Scientist: The target is a DUF2726 domain-containing protein from Enterobacterales, possibly just one domain of it. The site spans two helices, neighbouring strands and the acidic tail, and the binder is a 68-residue helical miniprotein.

Target sequence: MLLQPLGRLIVLLKYPLLSNKESEFLGILSRNIIPDYSVFPKIRLIEFVRPHGSEEAVKELIREVQNITCDFVLKSYDETVLAVIQFGETATVRQQKKKLIIQRVCAMTEISFFEFKNTVDMMGSEDFCQFLRDDEE

Starting binder: SREERREERHASIRGRQNLNAFVVIAEADGIPVDSPEEAYRLFIDFLRENGLTARADRNEAALEEILA

In silico complex, binder last:
Amino acid sequence: MLLQPLGRLIVLLKYPLLSNKESEFLGILSRNIIPDYSVFPKIRLIEFVRPHGSEEAVKELIREVQNITCDFVLKSYDETVLAVIQFGETATVRQQKKKLIIQRVCAMTEISFFEFKNTVDMMGSEDFCQFLRDDEE
Amino acid sequence: SREERREERHASIRGRQNLNAFVVIAEADGIPVDSPEEAYRLFIDFLRENGLTARADRNEAALEEILA
């Protein structure tokens, strides 16, 4: 007797969840954000934005963004999304198109957009380093 | 206060990052952005076209301060 649904579908574990570079970056982020902030990998854009407008415009935007996953999202303690951070090379037309959609949404929602090729690139970003900095006093 | 300084820093960075994200979009659409002033003006138009009037006003005020 066949125990699998449809007989032609199997489910395999996707390994690893994060690349070595992504894991390193997440570790650096987690150590450098203030305690009131959290970073989450691989969050779908639709999880934290809601289109508003005509029924047609809303449907079109949802269709455009529903399958877009952000590499990292920075959130404050009060559930405010502060930033989207894309990490790695933008090597394909599909990746470039995805990035442009994310950037448009960020520009419309006052979410900061950051993009880094690697951790060295991230450390050289004055704006990002200042964004993470905890103020003493 | 500590929290006020953090928010001011974040607002400044956020403004810059939002403008930069818009410039990338505009250039990808074939719209040349030849100066920081033009970037702001195009972004303000984009915000108003999308009904984001309060943000457009804030960015217009920021542009005026830069040009002063």
């Amino acid at each position: 007797m066949l125990l699998q649904p449809l007989g032609r579908l199997i489910v395999l574990l996707k390994y690893p969840l994060l690349s070595n570079k992504e894991s390193e970056f997440l570790g650096i982020l987690s150590r450098n954000i203030i305690p009131d902030y959290s970073v989450f990998p691989k969050i779908r854009l639709i999880e934290f934005v809601r289109p508003h407008g005509s029924e047609e415009a809303v449907k079109e935007l949802i269709r455009e963004v529903q399958n877009i996953t952000c590499d990292f999202v920075l959130k404050s303690y009060d559930e405010t999304v502060l930033a989207v951070i894309q990490f790695g090379e933008t090597a394909t037309v599909r990746q470039q198109k995805k990035k442009l959609i994310i950037q448009r949404v960020c520009a419309m929602t006052e979410i900061s957009f950051f993009e880094f090729k690697n951790t060295v690139d991230m450390m050289g970003s004055e704006d990002f380093c200042q964004f993470l900095r905890d103020d003493e006093e | 206060s500590r929290e006020e300084r953090r928010e001011e820093r974040h607002a400044s960075i956020r403004g810059r990052q939002n403008l930069n994200a818009f410039v990338v979009i505009a250039e990808a659409d074939g719209i040349p952005v030849d100066s920081p002033e033009e970037a702001y003006r195009l972004f303000i138009d984009f915000l108003r076209e999308n009904g984001l009037t309060a943000r457009a006003d804030r960015n217009e005020a920021a542009l005026e301060e830069i040009l002063a």

Colleague: Every structure and every change in binding here is computed by a model, not measured. The binder's first helix makes most of the contacts, with help from the other two.

Scientist: The first round changes binder Arg16 to Ile and Leu52 to Ala. What happens?

Colleague: It underperforms badly in silico, so the starting design remains the parent, the best so far. Arg16 forms a salt bridge with target Asp127, and Leu52 rests against target Met108. Isoleucine has no charge and alanine little reach, and the model cannot place the variant reliably.

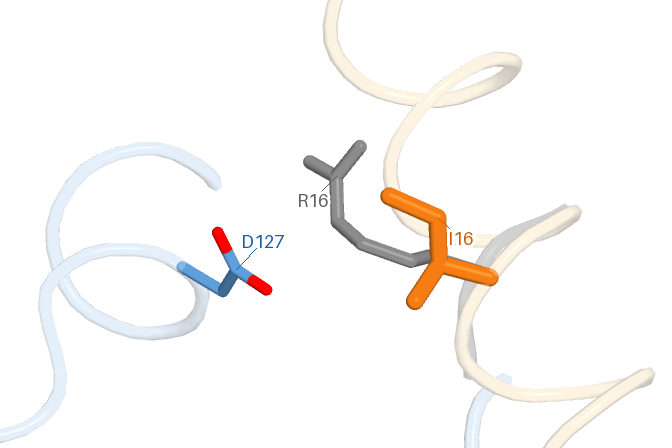
Arg16 to Ile near target Asp127, with the old side chain gray, the new one orange and target residues blue. Here and below, any dashes link polar atoms that lie close in one sampled model; the text counts only contacts that most of the models share.

Scientist: What about Val24 to Arg with Ala28 to Phe?

Colleague: That outperforms the parent in silico and replaces it. Position 24 trades contact with target Gln103 for a salt bridge to Glu115. Where alanine reaches only target Leu100, phenylalanine also covers Val93, Gln96 and Lys97, whose long side chains offer nonpolar surface. Either mutation could explain the gain, which comes despite binder Gln17 exchanging its hydrogen bond to target Asp127 for one to the Phe113 backbone.

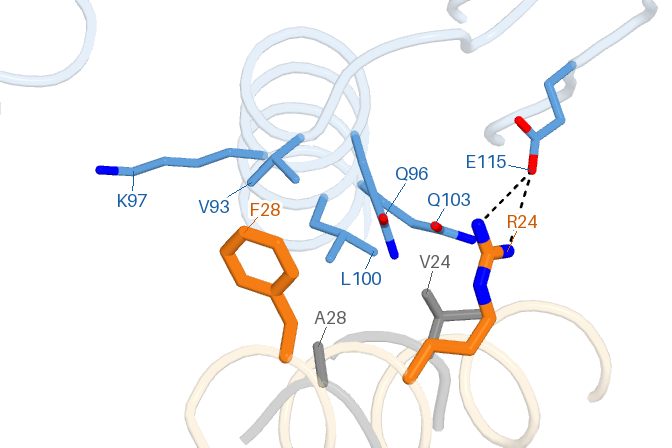
Val24 to Arg and Ala28 to Phe, with target Val93, Gln96, Lys97, Leu100, Gln103 and Glu115.

Scientist: And Ile25 to Phe with Arg55 to Ile?

Colleague: The pair underperforms heavily in silico, with no dependable binding arrangement. In the parent, Ile25 lies against target Leu100 and Arg104, where a ring may be too bulky. Arg55, on the third helix, touches target Glu110 and hydrogen-bonds to the Met108 backbone, a bond isoleucine's side chain cannot make.

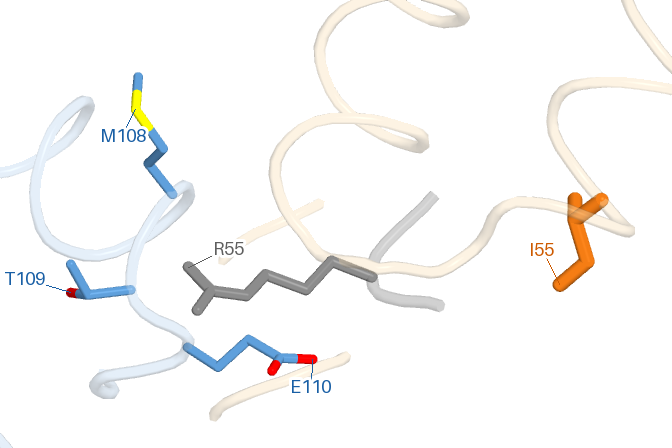
Arg55 to Ile, overlaid on the parent's pose, with target Met108, Thr109 and Glu110.

Scientist: Suppose Arg55 to Ile comes with His10 to Arg instead?

Colleague: In silico it underperforms by a wide margin, and the binder docks differently. Position 10 loses its packing and backbone hydrogen bond with target Phe131. Ile55 ends up against target Ile33 and Glu136, far from arginine's partners, so Arg55 may help set the orientation.

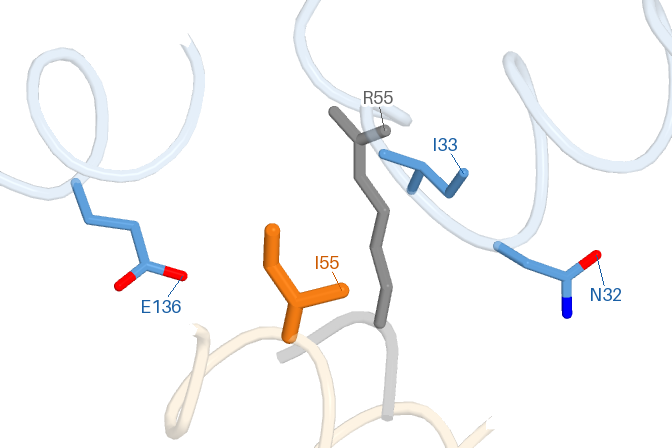
Arg55 to Ile, with the parent overlaid on the new pose, near target Asn32, Ile33 and Glu136.

Scientist: How do Arg5 to Met and Arg14 to Ala fare?

Colleague: They underperform severely in silico, leaving the placement uncertain. The parent's Arg5 hydrogen-bonds to the backbone of target Glu136, and Arg14 lies across target Glu110 and Ser112. Removing two positive charges beside acidic residues plausibly hurts.

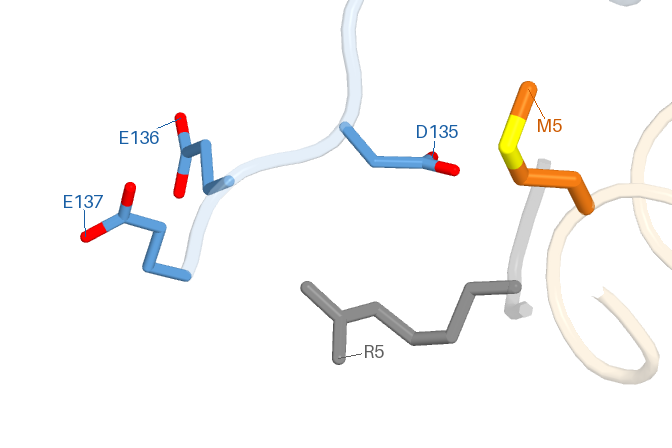
Arg5 to Met, overlaid on the parent's pose, with target Asp135, Glu136 and Glu137.

Scientist: Next is Arg6 to His with Arg16 to His.

Colleague: This one underperforms in silico. Arg6 only grazes target Tyr37 and Asp135, while His6 sits against Asp135 and hydrogen-bonds to its backbone. But His16, shorter and mostly uncharged, loses the salt bridge to target Asp127, which seems the likelier cost.

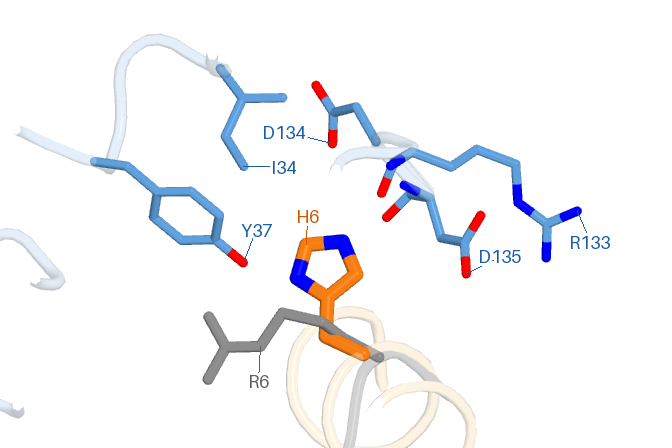
Arg6 to His, with target Ile34, Tyr37, Arg133, Asp134 and Asp135.

Scientist: What do Ile13 to Thr and Arg58 to His do?

Colleague: The variant underperforms sharply in silico and has no convincing pose. Ile13 nestles among target Phe114, Asp127, Gln130 and Phe131, and small, polar threonine probably suits those rings poorly. Histidine is also unlikely to preserve Arg58's salt bridge with target Glu110.

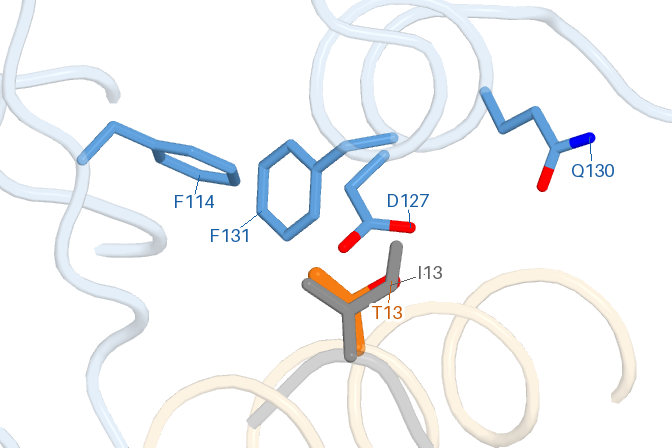
Ile13 to Thr, with target Phe114, Asp127, Gln130 and Phe131.

Scientist: And Arg9 to Glu with Asn18 to Val?

Colleague: Together they greatly underperform in silico, and the model finds no trustworthy complex. Arg9 hydrogen-bonds to the backbones of target Gln130 and Arg133 and pairs with Asp135. Glutamate cannot donate those bonds and would repel the aspartate. Valine may also fit poorly where Asn18 meets target Ala107.

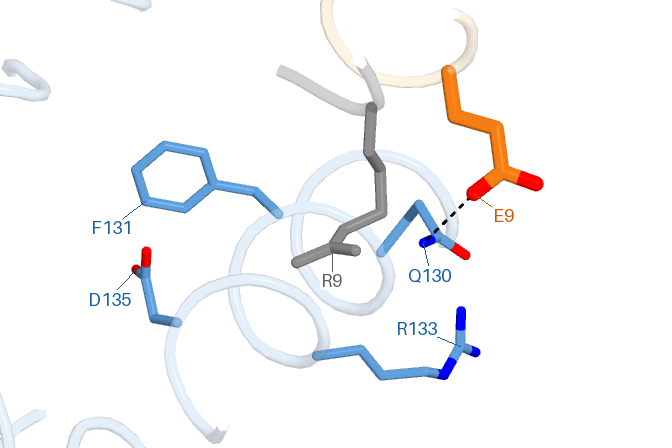
Arg9 to Glu, with target Gln130, Phe131, Arg133 and Asp135.

Scientist: How about Gln17 to Asn with Phe46 to Glu?

Colleague: This design outperforms the parent in silico, and both mutations carry forward. The shorter Asn17 keeps the hydrogen bond to target Phe113's backbone, though it no longer packs there. On the second helix, position 46 swaps contact with target Met108 for a salt bridge to Arg104. That charge pair is a plausible source of the gain, but it isn't tested alone.

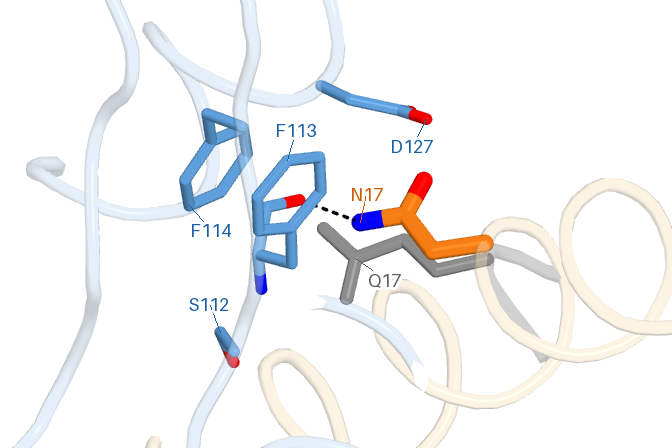
Gln17 to Asn, with target Ser112, Phe113, Phe114 and Asp127.

Scientist: What comes of His10 to Arg with Asn18 to Glu?

Colleague: It underperforms the new parent dramatically in silico. Arg10 keeps histidine's contacts with target Phe131 and adds a hydrogen bond to Tyr37. Glu18 still touches target Ala107, but binder Asn17 loses its bond to Phe113, and binder Ala21 leaves Gln103. A charge at position 18 may unsettle the middle of the helix.

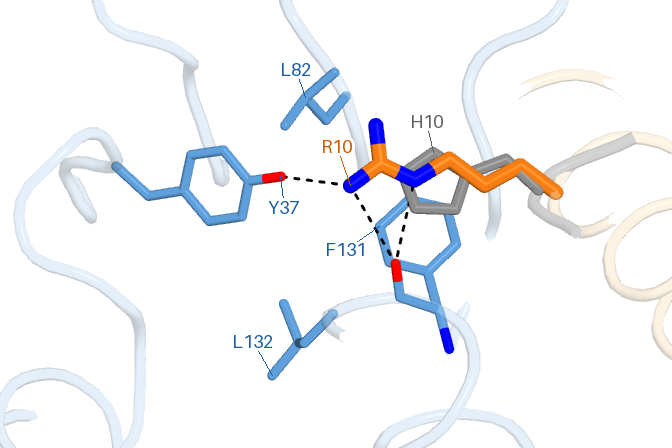
His10 to Arg, with target Tyr37, Leu82, Phe131 and Leu132.

Scientist: And Ile13 to Leu with Phe22 to Met?

Colleague: It roughly ties in silico, so the parent stays. Leu13 keeps target Asp127 and Phe131 but loses Phe114 and Gln130, and Met22 only brushes target Ala107, which Phe22 rests on. Both remain hydrophobic, which may be why the thinner packing is tolerated.

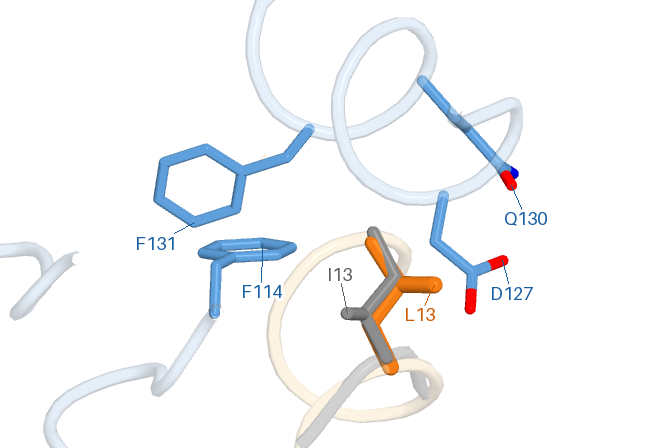
Ile13 to Leu, with target Phe114, Asp127, Gln130 and Phe131.

Scientist: What about Arg9 to Lys with Arg14 to Met?

Colleague: In silico, that underperforms. Lys9 retains the backbone bonds to target Gln130 and Arg133 but not the Asp135 salt bridge. Met14 loses target Ser112 and scarcely reaches Glu110, and binder His10 drops its bond to Phe131. Arginine's broad charged tip may matter at either position.

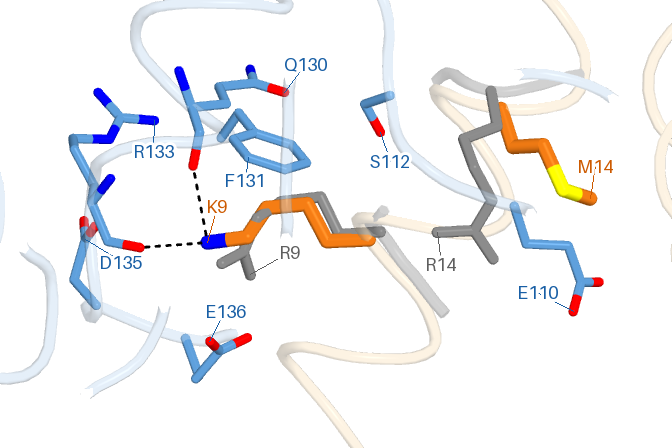
Arg9 to Lys and Arg14 to Met, with target Glu110, Ser112, Gln130, Arg133 and Asp135.

Scientist: Then Arg16 to Ala with Arg55 to Leu?

Colleague: They underperform by a long way in silico. Ala16 cannot reach target Asp127. Leu55 lies against target Met108 and Glu110 but lacks arginine's backbone hydrogen bond, so nonpolar contact apparently doesn't make up for the polar links lost.

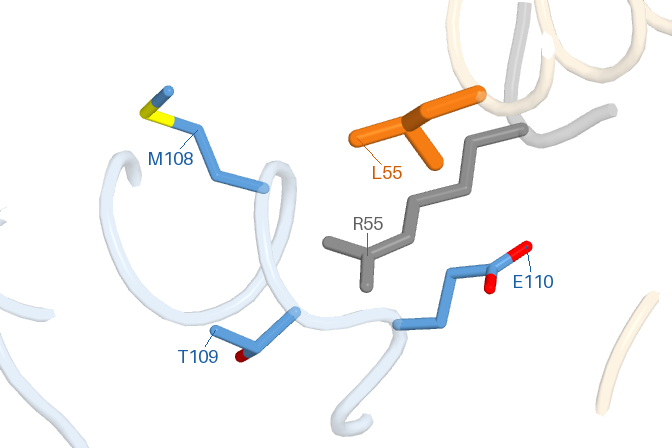
Arg55 to Leu, with target Met108, Thr109 and Glu110.

Scientist: How does Arg24 to Ser with Ile25 to Thr compare?

Colleague: It underperforms steeply in silico. Neither smaller side chain holds a lasting contact: position 24 loses target Glu115, and position 25 loses Leu100 and Arg104. Binder Phe28 also slips off target Val93 and Gln96. Escaping Arg24's possible repulsion from target Lys99 seems poor compensation.

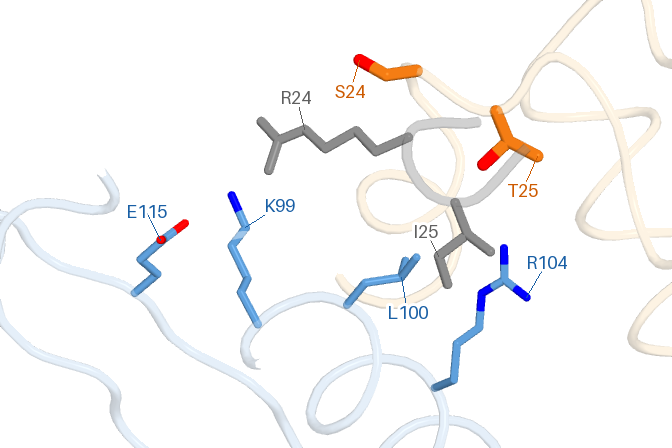
Arg24 to Ser and Ile25 to Thr, with target Lys99, Leu100, Arg104 and Glu115.

Scientist: And Arg14 to Lys with Ala21 to Leu?

Colleague: That underperforms drastically in silico, and no reliable pose emerges. Lysine keeps the charge but may not match arginine's fit over target Glu110 and Ser112. Ala21 already sits against target Gln103, so leucine could crowd the interface.

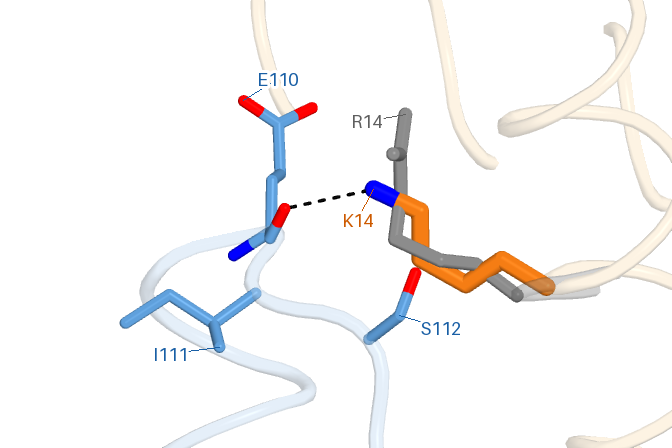
Arg14 to Lys, with target Glu110, Ile111 and Ser112.

Scientist: What happens with His10 to Arg and Asn17 to Gln?

Colleague: The variant about matches the parent in silico and isn't kept. Arg10 again holds target Phe131 and adds the Tyr37 hydrogen bond, while Gln17 preserves the bond to target Phe113. So arginine appears tolerable at position 10, which casts suspicion on its earlier companions, Arg55 to Ile and Asn18 to Glu.

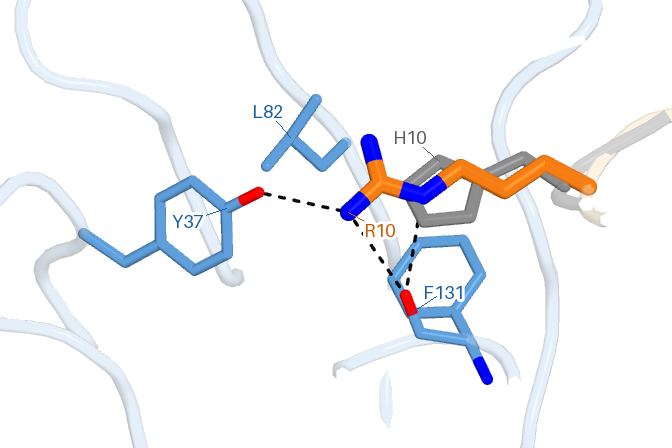
His10 to Arg, with target Tyr37, Leu82 and Phe131.

Scientist: And Arg2 to Glu with Arg16 to Ala?

Colleague: The result is a variant that underperforms massively in silico. Arg2 forms salt bridges with target Asp134 and Glu136, whereas Glu2 hardly meets Asp135 and presumably is repelled by that acidic stretch. Ala16 again gives up target Asp127.

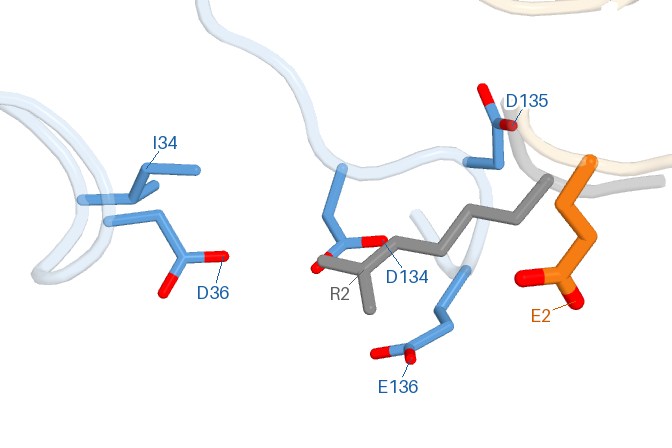
Arg2 to Glu, with target Ile34, Asp36, Asp134, Asp135 and Glu136.

Scientist: Which design is best overall?

Colleague: The one carrying Val24 to Arg, Ala28 to Phe, Gln17 to Asn and Phe46 to Glu. It far outperforms the start in silico, with a confidently predicted interface, though real binding is unknown.

Final binder: SREERREERHASIRGRNNLNAFVRIAEFDGIPVDSPEEAYRLFIDELRENGLTARADRNEAALEEILA

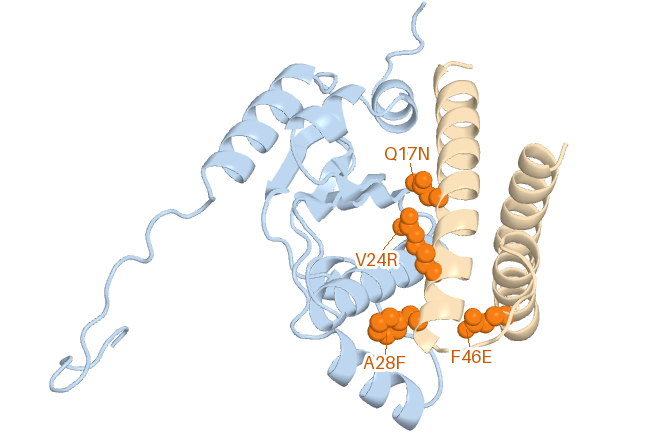
The final complex, with the target pale blue, the binder pale orange and side chains that differ from the start as orange spheres.

Scientist: So what does this target want from a binder?

Colleague: The predictions favor arginines facing its acidic residues: binder Arg2 and Arg9 at the tail, Arg16 at Asp127, Arg24 at Glu115, and Arg14, Arg55 and Arg58 around Glu110. Target Arg104 offers the reverse pairing, with binder Glu46.

They also favor hydrophobic side chains: isoleucine or leucine at binder position 13 against target Phe131, and Ile25 and Phe28 around target Leu100. Binder position 10 accepts histidine or arginine, and position 17 asparagine or glutamine, each bonding to the target's backbone.

Since mutations come in pairs, individual effects are inferred. Still, the predictions argue against acids facing the tail, small polar residues at binder positions 13 and 25, and extra bulk at 21 or 25. They favor keeping Asn18, and every variant replacing Arg9, Arg14, Arg16 or Arg55 underperforms in silico.